# Reshaping a minibinder against a DinB superfamily protein

The starting design is an 85-residue minibinder that lays its fourth helix across a DinB superfamily protein from Planctomycetota, with its second helix and the following loop alongside.

Target sequence: MISTKQLIEELQLNERLAMGLIDTIPAERFTEQPMGIRNHPAWILGHLRVSENTVYGLLTGGKSVCSEEEIAKFKVGSEPIADASMYPEKTELVEGYLEMHRLLIGALEDALPEVFTKKMDVERLISRFPTYGMFLVHVLAGHEGYHLGQLSTWRRVAGLASE

Starting binder: MDLFDFLKENDISFDELIDELKNDGEFLDLDYDELKESLEKFKNGELSKEEYYKYLNKVIGIFYYIYFRARILGIKKANFKLFYF

Co-folded model of the target and the binder:
Amino acid sequence: MISTKQLIEELQLNERLAMGLIDTIPAERFTEQPMGIRNHPAWILGHLRVSENTVYGLLTGGKSVCSEEEIAKFKVGSEPIADASMYPEKTELVEGYLEMHRLLIGALEDALPEVFTKKMDVERLISRFPTYGMFLVHVLAGHEGYHLGQLSTWRRVAGLASE
Amino acid sequence: MDLFDFLKENDISFDELIDELKNDGEFLDLDYDELKESLEKFKNGELSKEEYYKYLNKVIGIFYYIYFRARILGIKKANFKLFYF
């Protein structure tokens, strides 16, 4: 059903889409909220990294590359602020997003195939994600896709989409 | 292809799509009730310009959520009713 190869290919495809969008967005506009759109590029990149850090922990027996401060700033429910001084610069955000992808690819390459059918053992996730594999698809494909769709829309509304 | 062409092509009701995502709201930062209200306003042509773009930002995100998962699950048209699980 779900394979390491499929998930790695998904991460690589998402990354290409993300960089195609991001390369067209000037660094000085990374925290704008055009037409009142809440989630801006700076928040989206940090949020993807923090969310995917949870998957990294599941695959590696508890490792984390995100500090508590970083998690608090970018977790679900945190408020995007239209103020560049509240966020890392574009280059740092992009590097952090790409770093998490490399860490995930490495963790997936090391994972035993049985990890995808392992019963979910994080209490708040069990009702929605009975297995690790279902949660991985949710985060690495669905959740990333969701926020890349938001980034795509943001870019269009900001007047940065090609004609 | 816009979202509504995608939904129509795959025989997916937008109301059903919204209902299926209600359990994912916590993980996608969605307010289910707000989304349903915006959908009704959209149907009736009652969204302001700003409301429309905010709504579109969420709806396109939802479309990518479904499509990217379908890509892994081998469903080429991303038909929501044919999702494996």

On binder helix 4, Tyr53 meets target Met35 and Val157, Asn57 hydrogen-bonds to target Gln150, and Tyr64, Tyr65 and Phe68 cover the target helix bearing Gly142, Gly145 and Gly149. On binder helix 2, Phe27 lies against target Arg128 and Phe129, and Leu28 against target His143 and Tyr146.

All structures here are computed, so every effect on binding is a prediction, not a measurement. Each mutant is built from and compared with the baseline, the best design so far.

## 1. Y65F

How does Y65F affect binding? Predicted binding is essentially unaltered, and the baseline stays. On binder helix 4, phenylalanine gives up the hydrogen bond to target His138 but still touches His138, Gly142 and Tyr146, suggesting that the hydroxyl is dispensable.

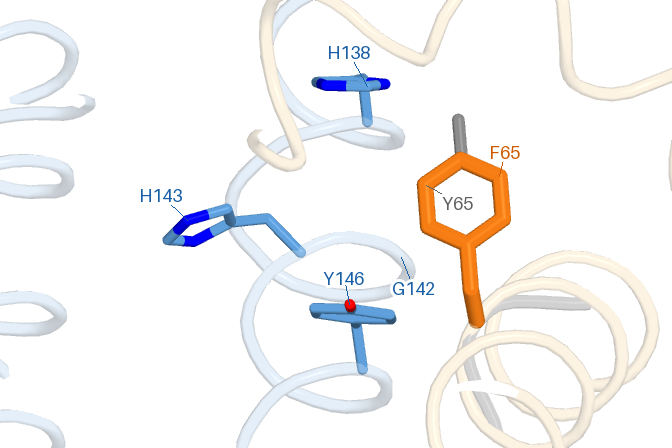
Y65F is shown with the old side chain gray, the new one orange, and target His138, Gly142, His143 and Tyr146 blue. Only one of the repeated predictions is pictured each time, with dashes for its possible hydrogen bonds; the text goes by what most predictions agree on, which may be fewer bonds.

## 2. D24N

Would D24N outcompete the baseline? Yes, it is predicted to, and it becomes the baseline. On binder helix 2, Asp24 grazes target Arg128, whereas the uncharged Asn24 grazes Phe129. Binder Asp29 gains contact with target Val76, and binder Tyr65 with target His143, so the benefit may be indirect.

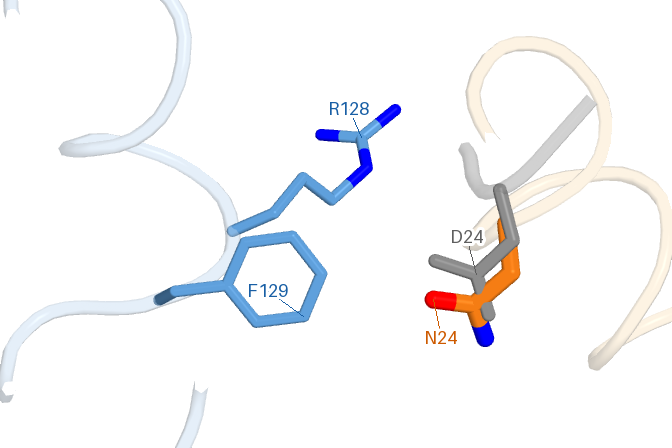
D24N is shown beside target Arg128 and Phe129.

## 3. G61S

What's the verdict on G61S? Unfavorable: much weaker predicted binding, so it is dropped. Gly61 on binder helix 4 skims target Gly145, Tyr146, Gly149 and Gln150. Serine adds hydrogen bonds to the target backbone at Tyr146 and Gln150, but contacts with target Arg38, Arg128 and His143 disappear elsewhere. Even a small side chain may crowd these closely fitted helices.

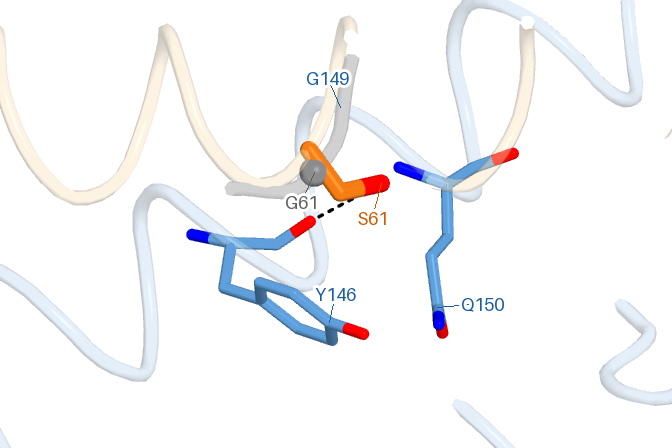
G61S is shown with target Tyr146, Gly149 and Gln150.

## 4. F27Y+K58S+F85K

Is F27Y+K58S+F85K likely to gain or lose affinity? It is predicted to lose a great deal and is discarded. Binder Phe27 touches target Leu125, Arg128 and Phe129; tyrosine keeps only Phe129, perhaps because its hydroxyl suits this greasy patch poorly. Binder Ser58 loses lysine's faint contact with target Gln150, while loop residue 85 keeps its backbone hydrogen bond to target Arg156. No change can be blamed alone.

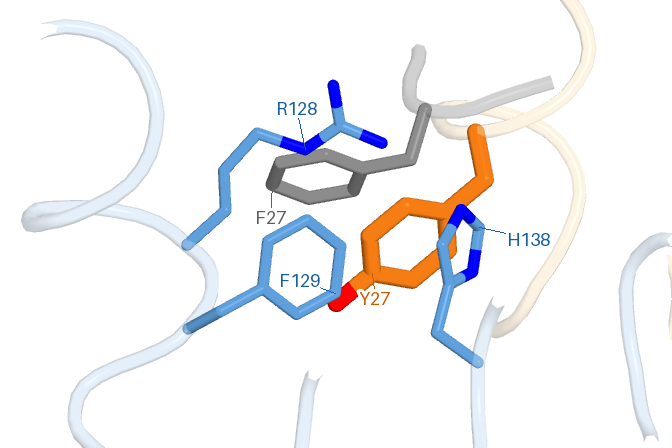
F27Y is shown with target Arg128, Phe129 and His138, the old binder overlaid on the new pose.

## 5. L28M+L30I+N57D

What does L28M+L30I+N57D do to binding? Modelled binding suffers, and the baseline stands. Binder Met28 and Ile30 retain target Tyr146, but position 28 loses target His143. Binder Asp57 still hydrogen-bonds to target Gln150 while losing Ile37 and Thr153. Burying a charge may be costly, though this mutant does not isolate that effect.

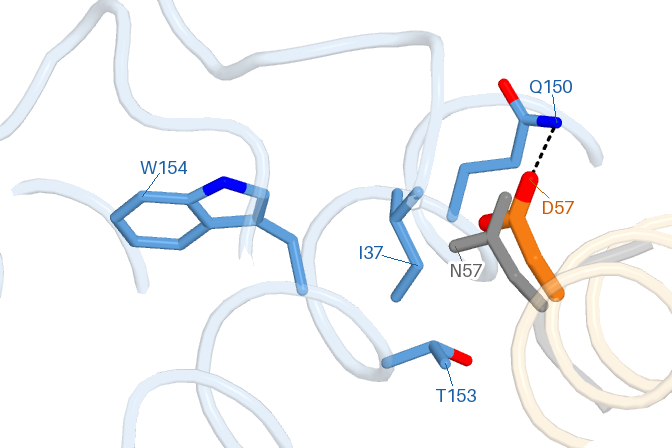
N57D is shown with target Ile37, Gln150, Thr153 and Trp154.

## 6. Y53I

Would Y53I beat the baseline for the target? No, it is expected to lose badly and is set aside. On binder helix 4, isoleucine keeps target Met35 and Val157 and adds Ile37. However, binder Asn57 loses that same Ile37, and the binder loop loses contacts with target Val76 and Tyr146. Replacing a broad ring with a branched side chain may alter how the binder sits.

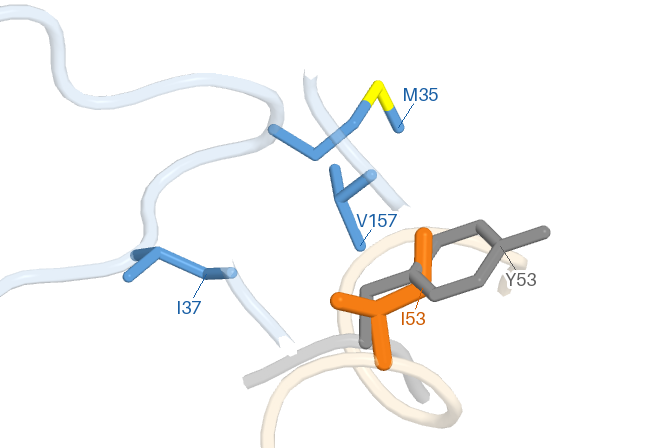
Y53I is shown with target Met35, Ile37 and Val157.

## 7. Y55L

What's the binding verdict on Y55L? Favorable: stronger predicted binding, making this the new baseline. Neither residue at this binder helix 4 position consistently touches the target. Binder Asn24 gains a hydrogen bond to target Arg128, although binder Arg69 also brings a like charge near it. The contacts offer no clear explanation.

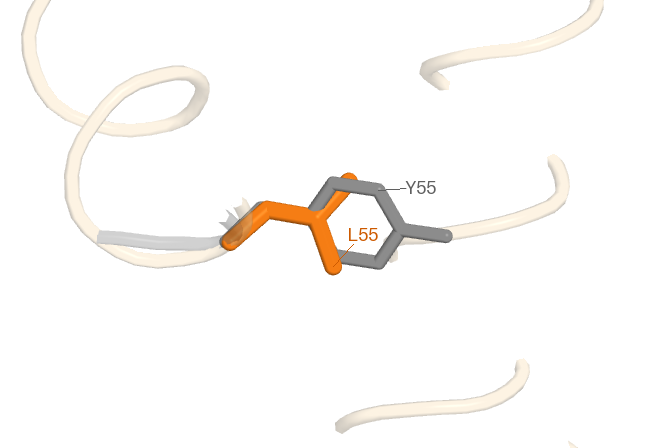
Y55L is shown, with no target residue near enough to draw.

## 8. K54Q

Should K54Q gain or lose affinity? Likely neither; predicted affinity holds, and the baseline is kept. On binder helix 4, glutamine preserves lysine's contact with target Gly36 and adds a hydrogen bond to the backbone of target Met35. That bond may merely replace one to water.

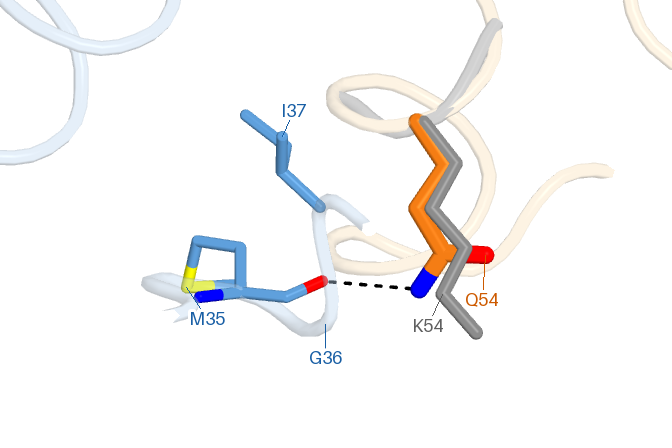
K54Q is shown with target Met35, Gly36 and Ile37.

## 9. G25H

What effect does G25H have? Computed binding is about the same, so glycine stays. This binder helix 2 position makes no lasting target contact with either residue. Binder Tyr84 loses target Leu17 at no apparent cost.

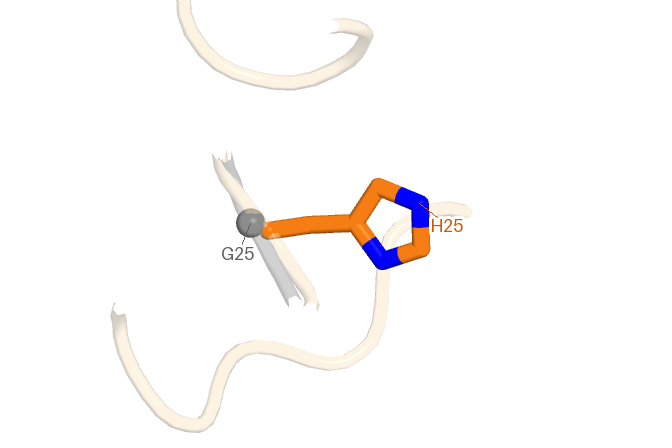
G25H is shown, with no target residue in drawing range.

## 10. A70Y

Would A70Y outcompete the baseline? Plausibly not; they are predicted to be evenly matched, and alanine stays. Neither side chain on binder helix 4 engages the target steadily, so the added ring apparently finds nothing to grip.

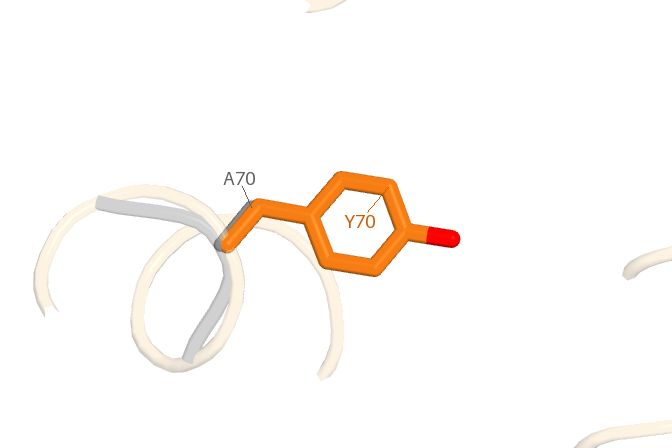
A70Y is shown, with no target residue close enough to include.

## 11. L21I

What's the verdict on L21I? Indifferent: no real change in predicted binding, and the baseline remains. This swap on binder helix 2 preserves hydrophobic character at a position without regular target contact. Elsewhere, binder Phe85 gains target Thr153 as binder Tyr84 loses target Leu17.

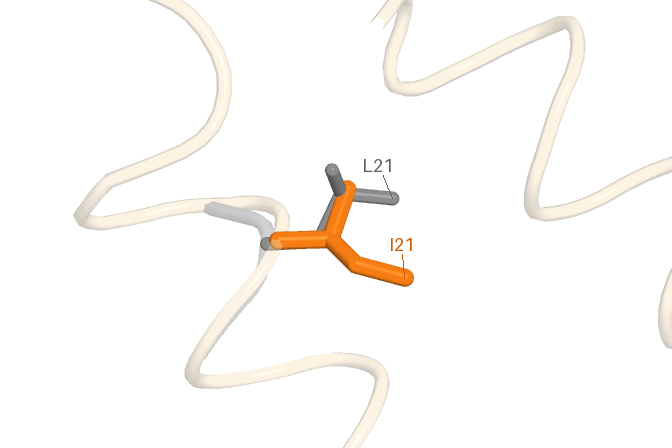
L21I is shown, with the target too distant to draw.

## 12. I18L+L21I+K54Q

Is I18L+L21I+K54Q likely to gain or lose affinity? It is predicted to gain, and all three changes enter the baseline. Binder positions 18 and 21, on helix 2, stay off the interface. Binder Gln54 keeps target Gly36 and adds Ile37 and a hydrogen bond to the Met35 backbone. Target Arg128 trades hydrogen bonds with binder Asn23 and Asn24 for one with Glu26. Since L21I and K54Q are each neutral alone, the gain presumably comes from I18L or from the combination.

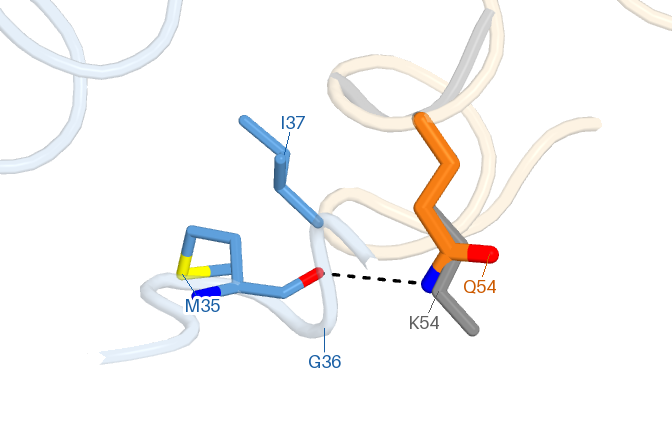
K54Q is shown in this mutant with target Met35, Gly36 and Ile37.

## 13. K58R+Y64D+F85L

How does binding respond to K58R+Y64D+F85L? It is predicted to suffer, so none is kept. Binder Arg58 gains a backbone hydrogen bond with target Tyr146, and binder Leu85 reaches target Leu17. But where binder Tyr64 covers target Gly145, Leu148 and Gly149, aspartate touches only Gly145. A short, charged group probably suits that nonpolar surface poorly, though the other changes may contribute.

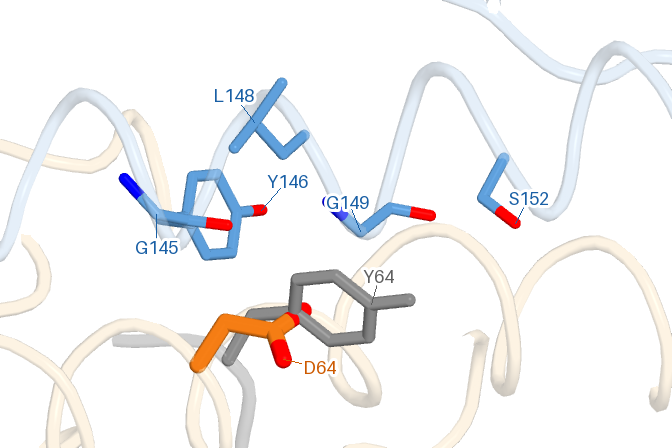
Y64D is shown with target Gly145, Tyr146, Leu148, Gly149 and Ser152.

## 14. N57S

Would N57S win out over the baseline? Plausibly not; the modelled designs look evenly matched, and asparagine stays. Binder Ser57 keeps a hydrogen bond to target Gln150 but releases Ile37 and Thr153. Binder Tyr53 and Leu56 pick up those residues, respectively, which may compensate.

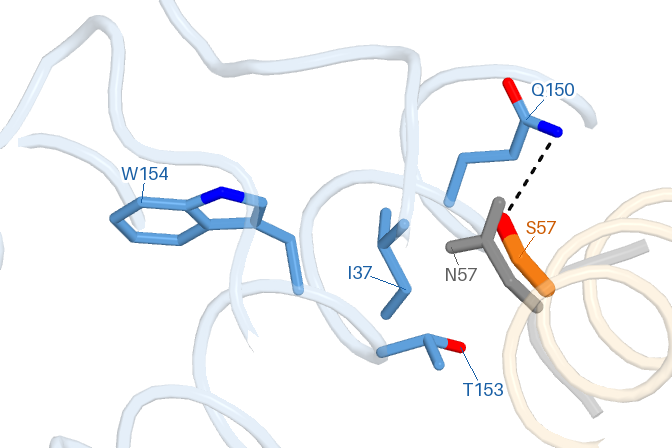
N57S is shown with target Ile37, Gln150, Thr153 and Trp154.

## 15. G61V+Y64E+I72W

What's the verdict on G61V+Y64E+I72W? Unfavorable: far weaker predicted binding, and the baseline stands. Along binder helix 4, Val61 presses on target Tyr146 and Gln150, and Glu64 loses the tyrosine's contacts with target Leu148 and Gly149. Binder Trp72 keeps target Gln6, Leu7 and Val137 and adds Ile2, Glu10 and Ala141. Crowding at 61 and charge at 64 would fit earlier mutants, but the effects cannot be separated.

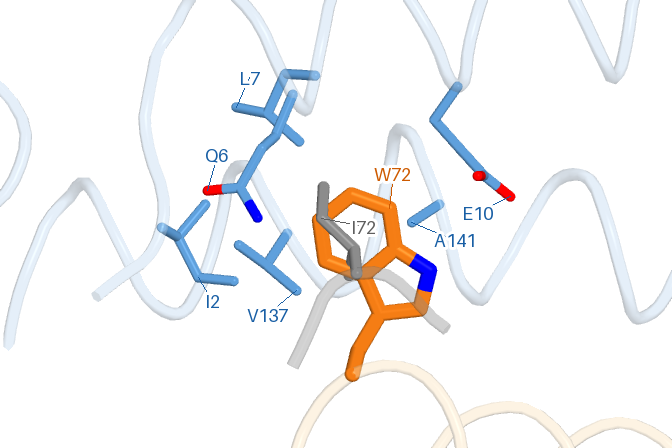
I72W is shown with target Ile2, Gln6, Leu7, Glu10, Val137 and Ala141.

## 16. L73A

Should L73A raise or lower affinity? Likely neither; computed affinity holds, and leucine stays. Shortening this side chain on binder helix 4 removes its contact with target Val137. Binder Ile72 also covers that valine, which may make the leucine redundant.

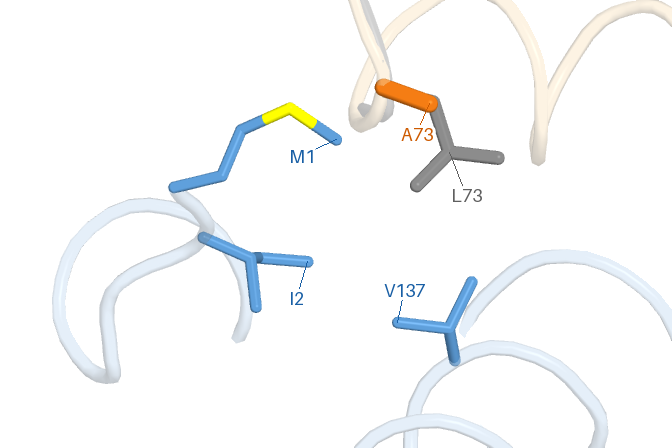
L73A is shown with target Met1, Ile2 and Val137.

## 17. Y84D

How does Y84D affect binding? Predicted binding hardly moves, and the change is not adopted. In the binder's terminal loop, Tyr84 only brushes target Arg156, whereas aspartate forms a backbone hydrogen bond with it. Elsewhere, a salt bridge to target Arg38 forms while hydrogen bonds to target Arg128 and Thr153 vanish, perhaps cancelling out.

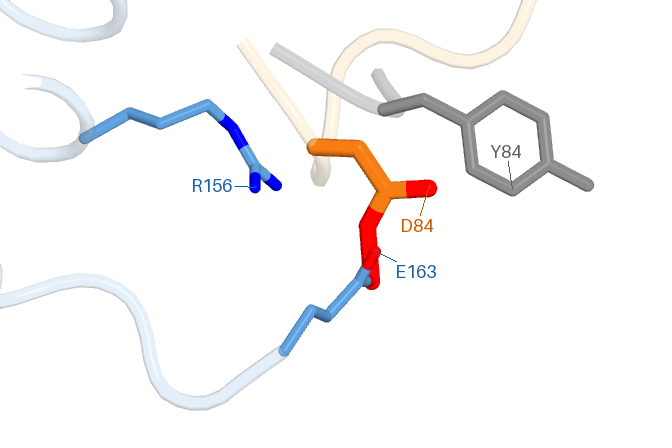
Y84D is shown with target Arg156 and Glu163.

## 18. E26D+L28E+R69K

Would E26D+L28E+R69K outcompete the baseline? No, it is expected to lose and is dropped. Binder Asp26 lacks glutamate's backbone hydrogen bond to target Arg128, while binder Lys69 keeps target Gly142 and adds Val137. Binder position 28 leaves target Tyr146 to hydrogen-bond with His47, His143 and His147, and binder Phe27 loses target Arg128 and Phe129. Together, the changes may pull helix 2 off its nonpolar footing.

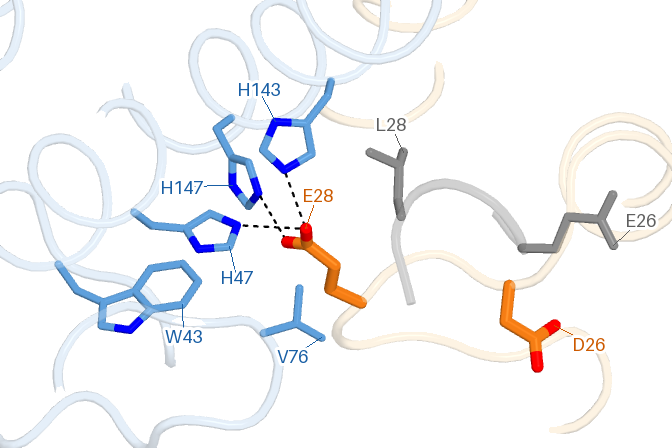
L28E and E26D are shown with target Trp43, His47, Val76, His143 and His147, the old binder overlaid on the new pose.

## What this target wants from a binder

The best design is mutant 12, carrying I18L+L21I+D24N+K54Q+Y55L, and it is predicted to bind far better than the start.

Final binder: MDLFDFLKENDISFDELLDEIKNNGEFLDLDYDELKESLEKFKNGELSKEEYYQLLNKVIGIFYYIYFRARILGIKKANFKLFYF

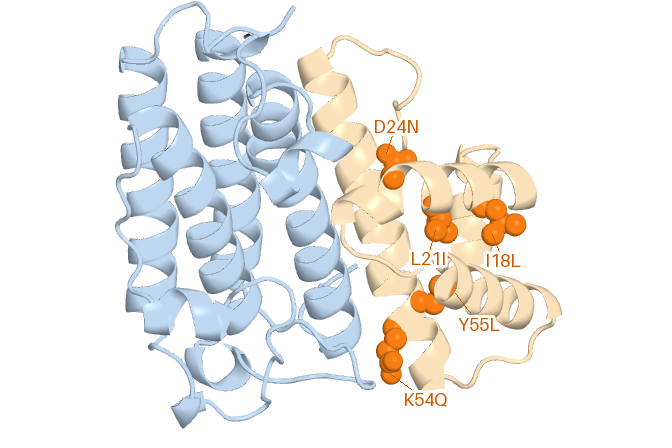
The final complex shows the target in pale blue, the binder in pale orange, and side chains that differ from the start as orange spheres.

The predictions favor keeping the core of binder helix 4: tyrosine at 53 against target Met35 and Val157, glycine at 61, and aromatic rings at 64, 65 and 68 over the target's glycine-rich helix. Binder position 57 accepts either asparagine or serine as a neutral partner for target Gln150. Binder Ile72 supplies nonpolar contact, and Arg71 pairs with target Glu10, although binder positions 68 and 71 are never varied.

They also favor nonpolar binder Phe27 and Leu28, against target Phe129 and Tyr146 respectively. The modelled gains come from changes at or beyond the interface's edge. The predictions argue against enlarging binder Gly61 or putting isoleucine at 53 and, less certainly because those changes come in groups, against tyrosine at 27 or acidic side chains at 28, 57 and 64.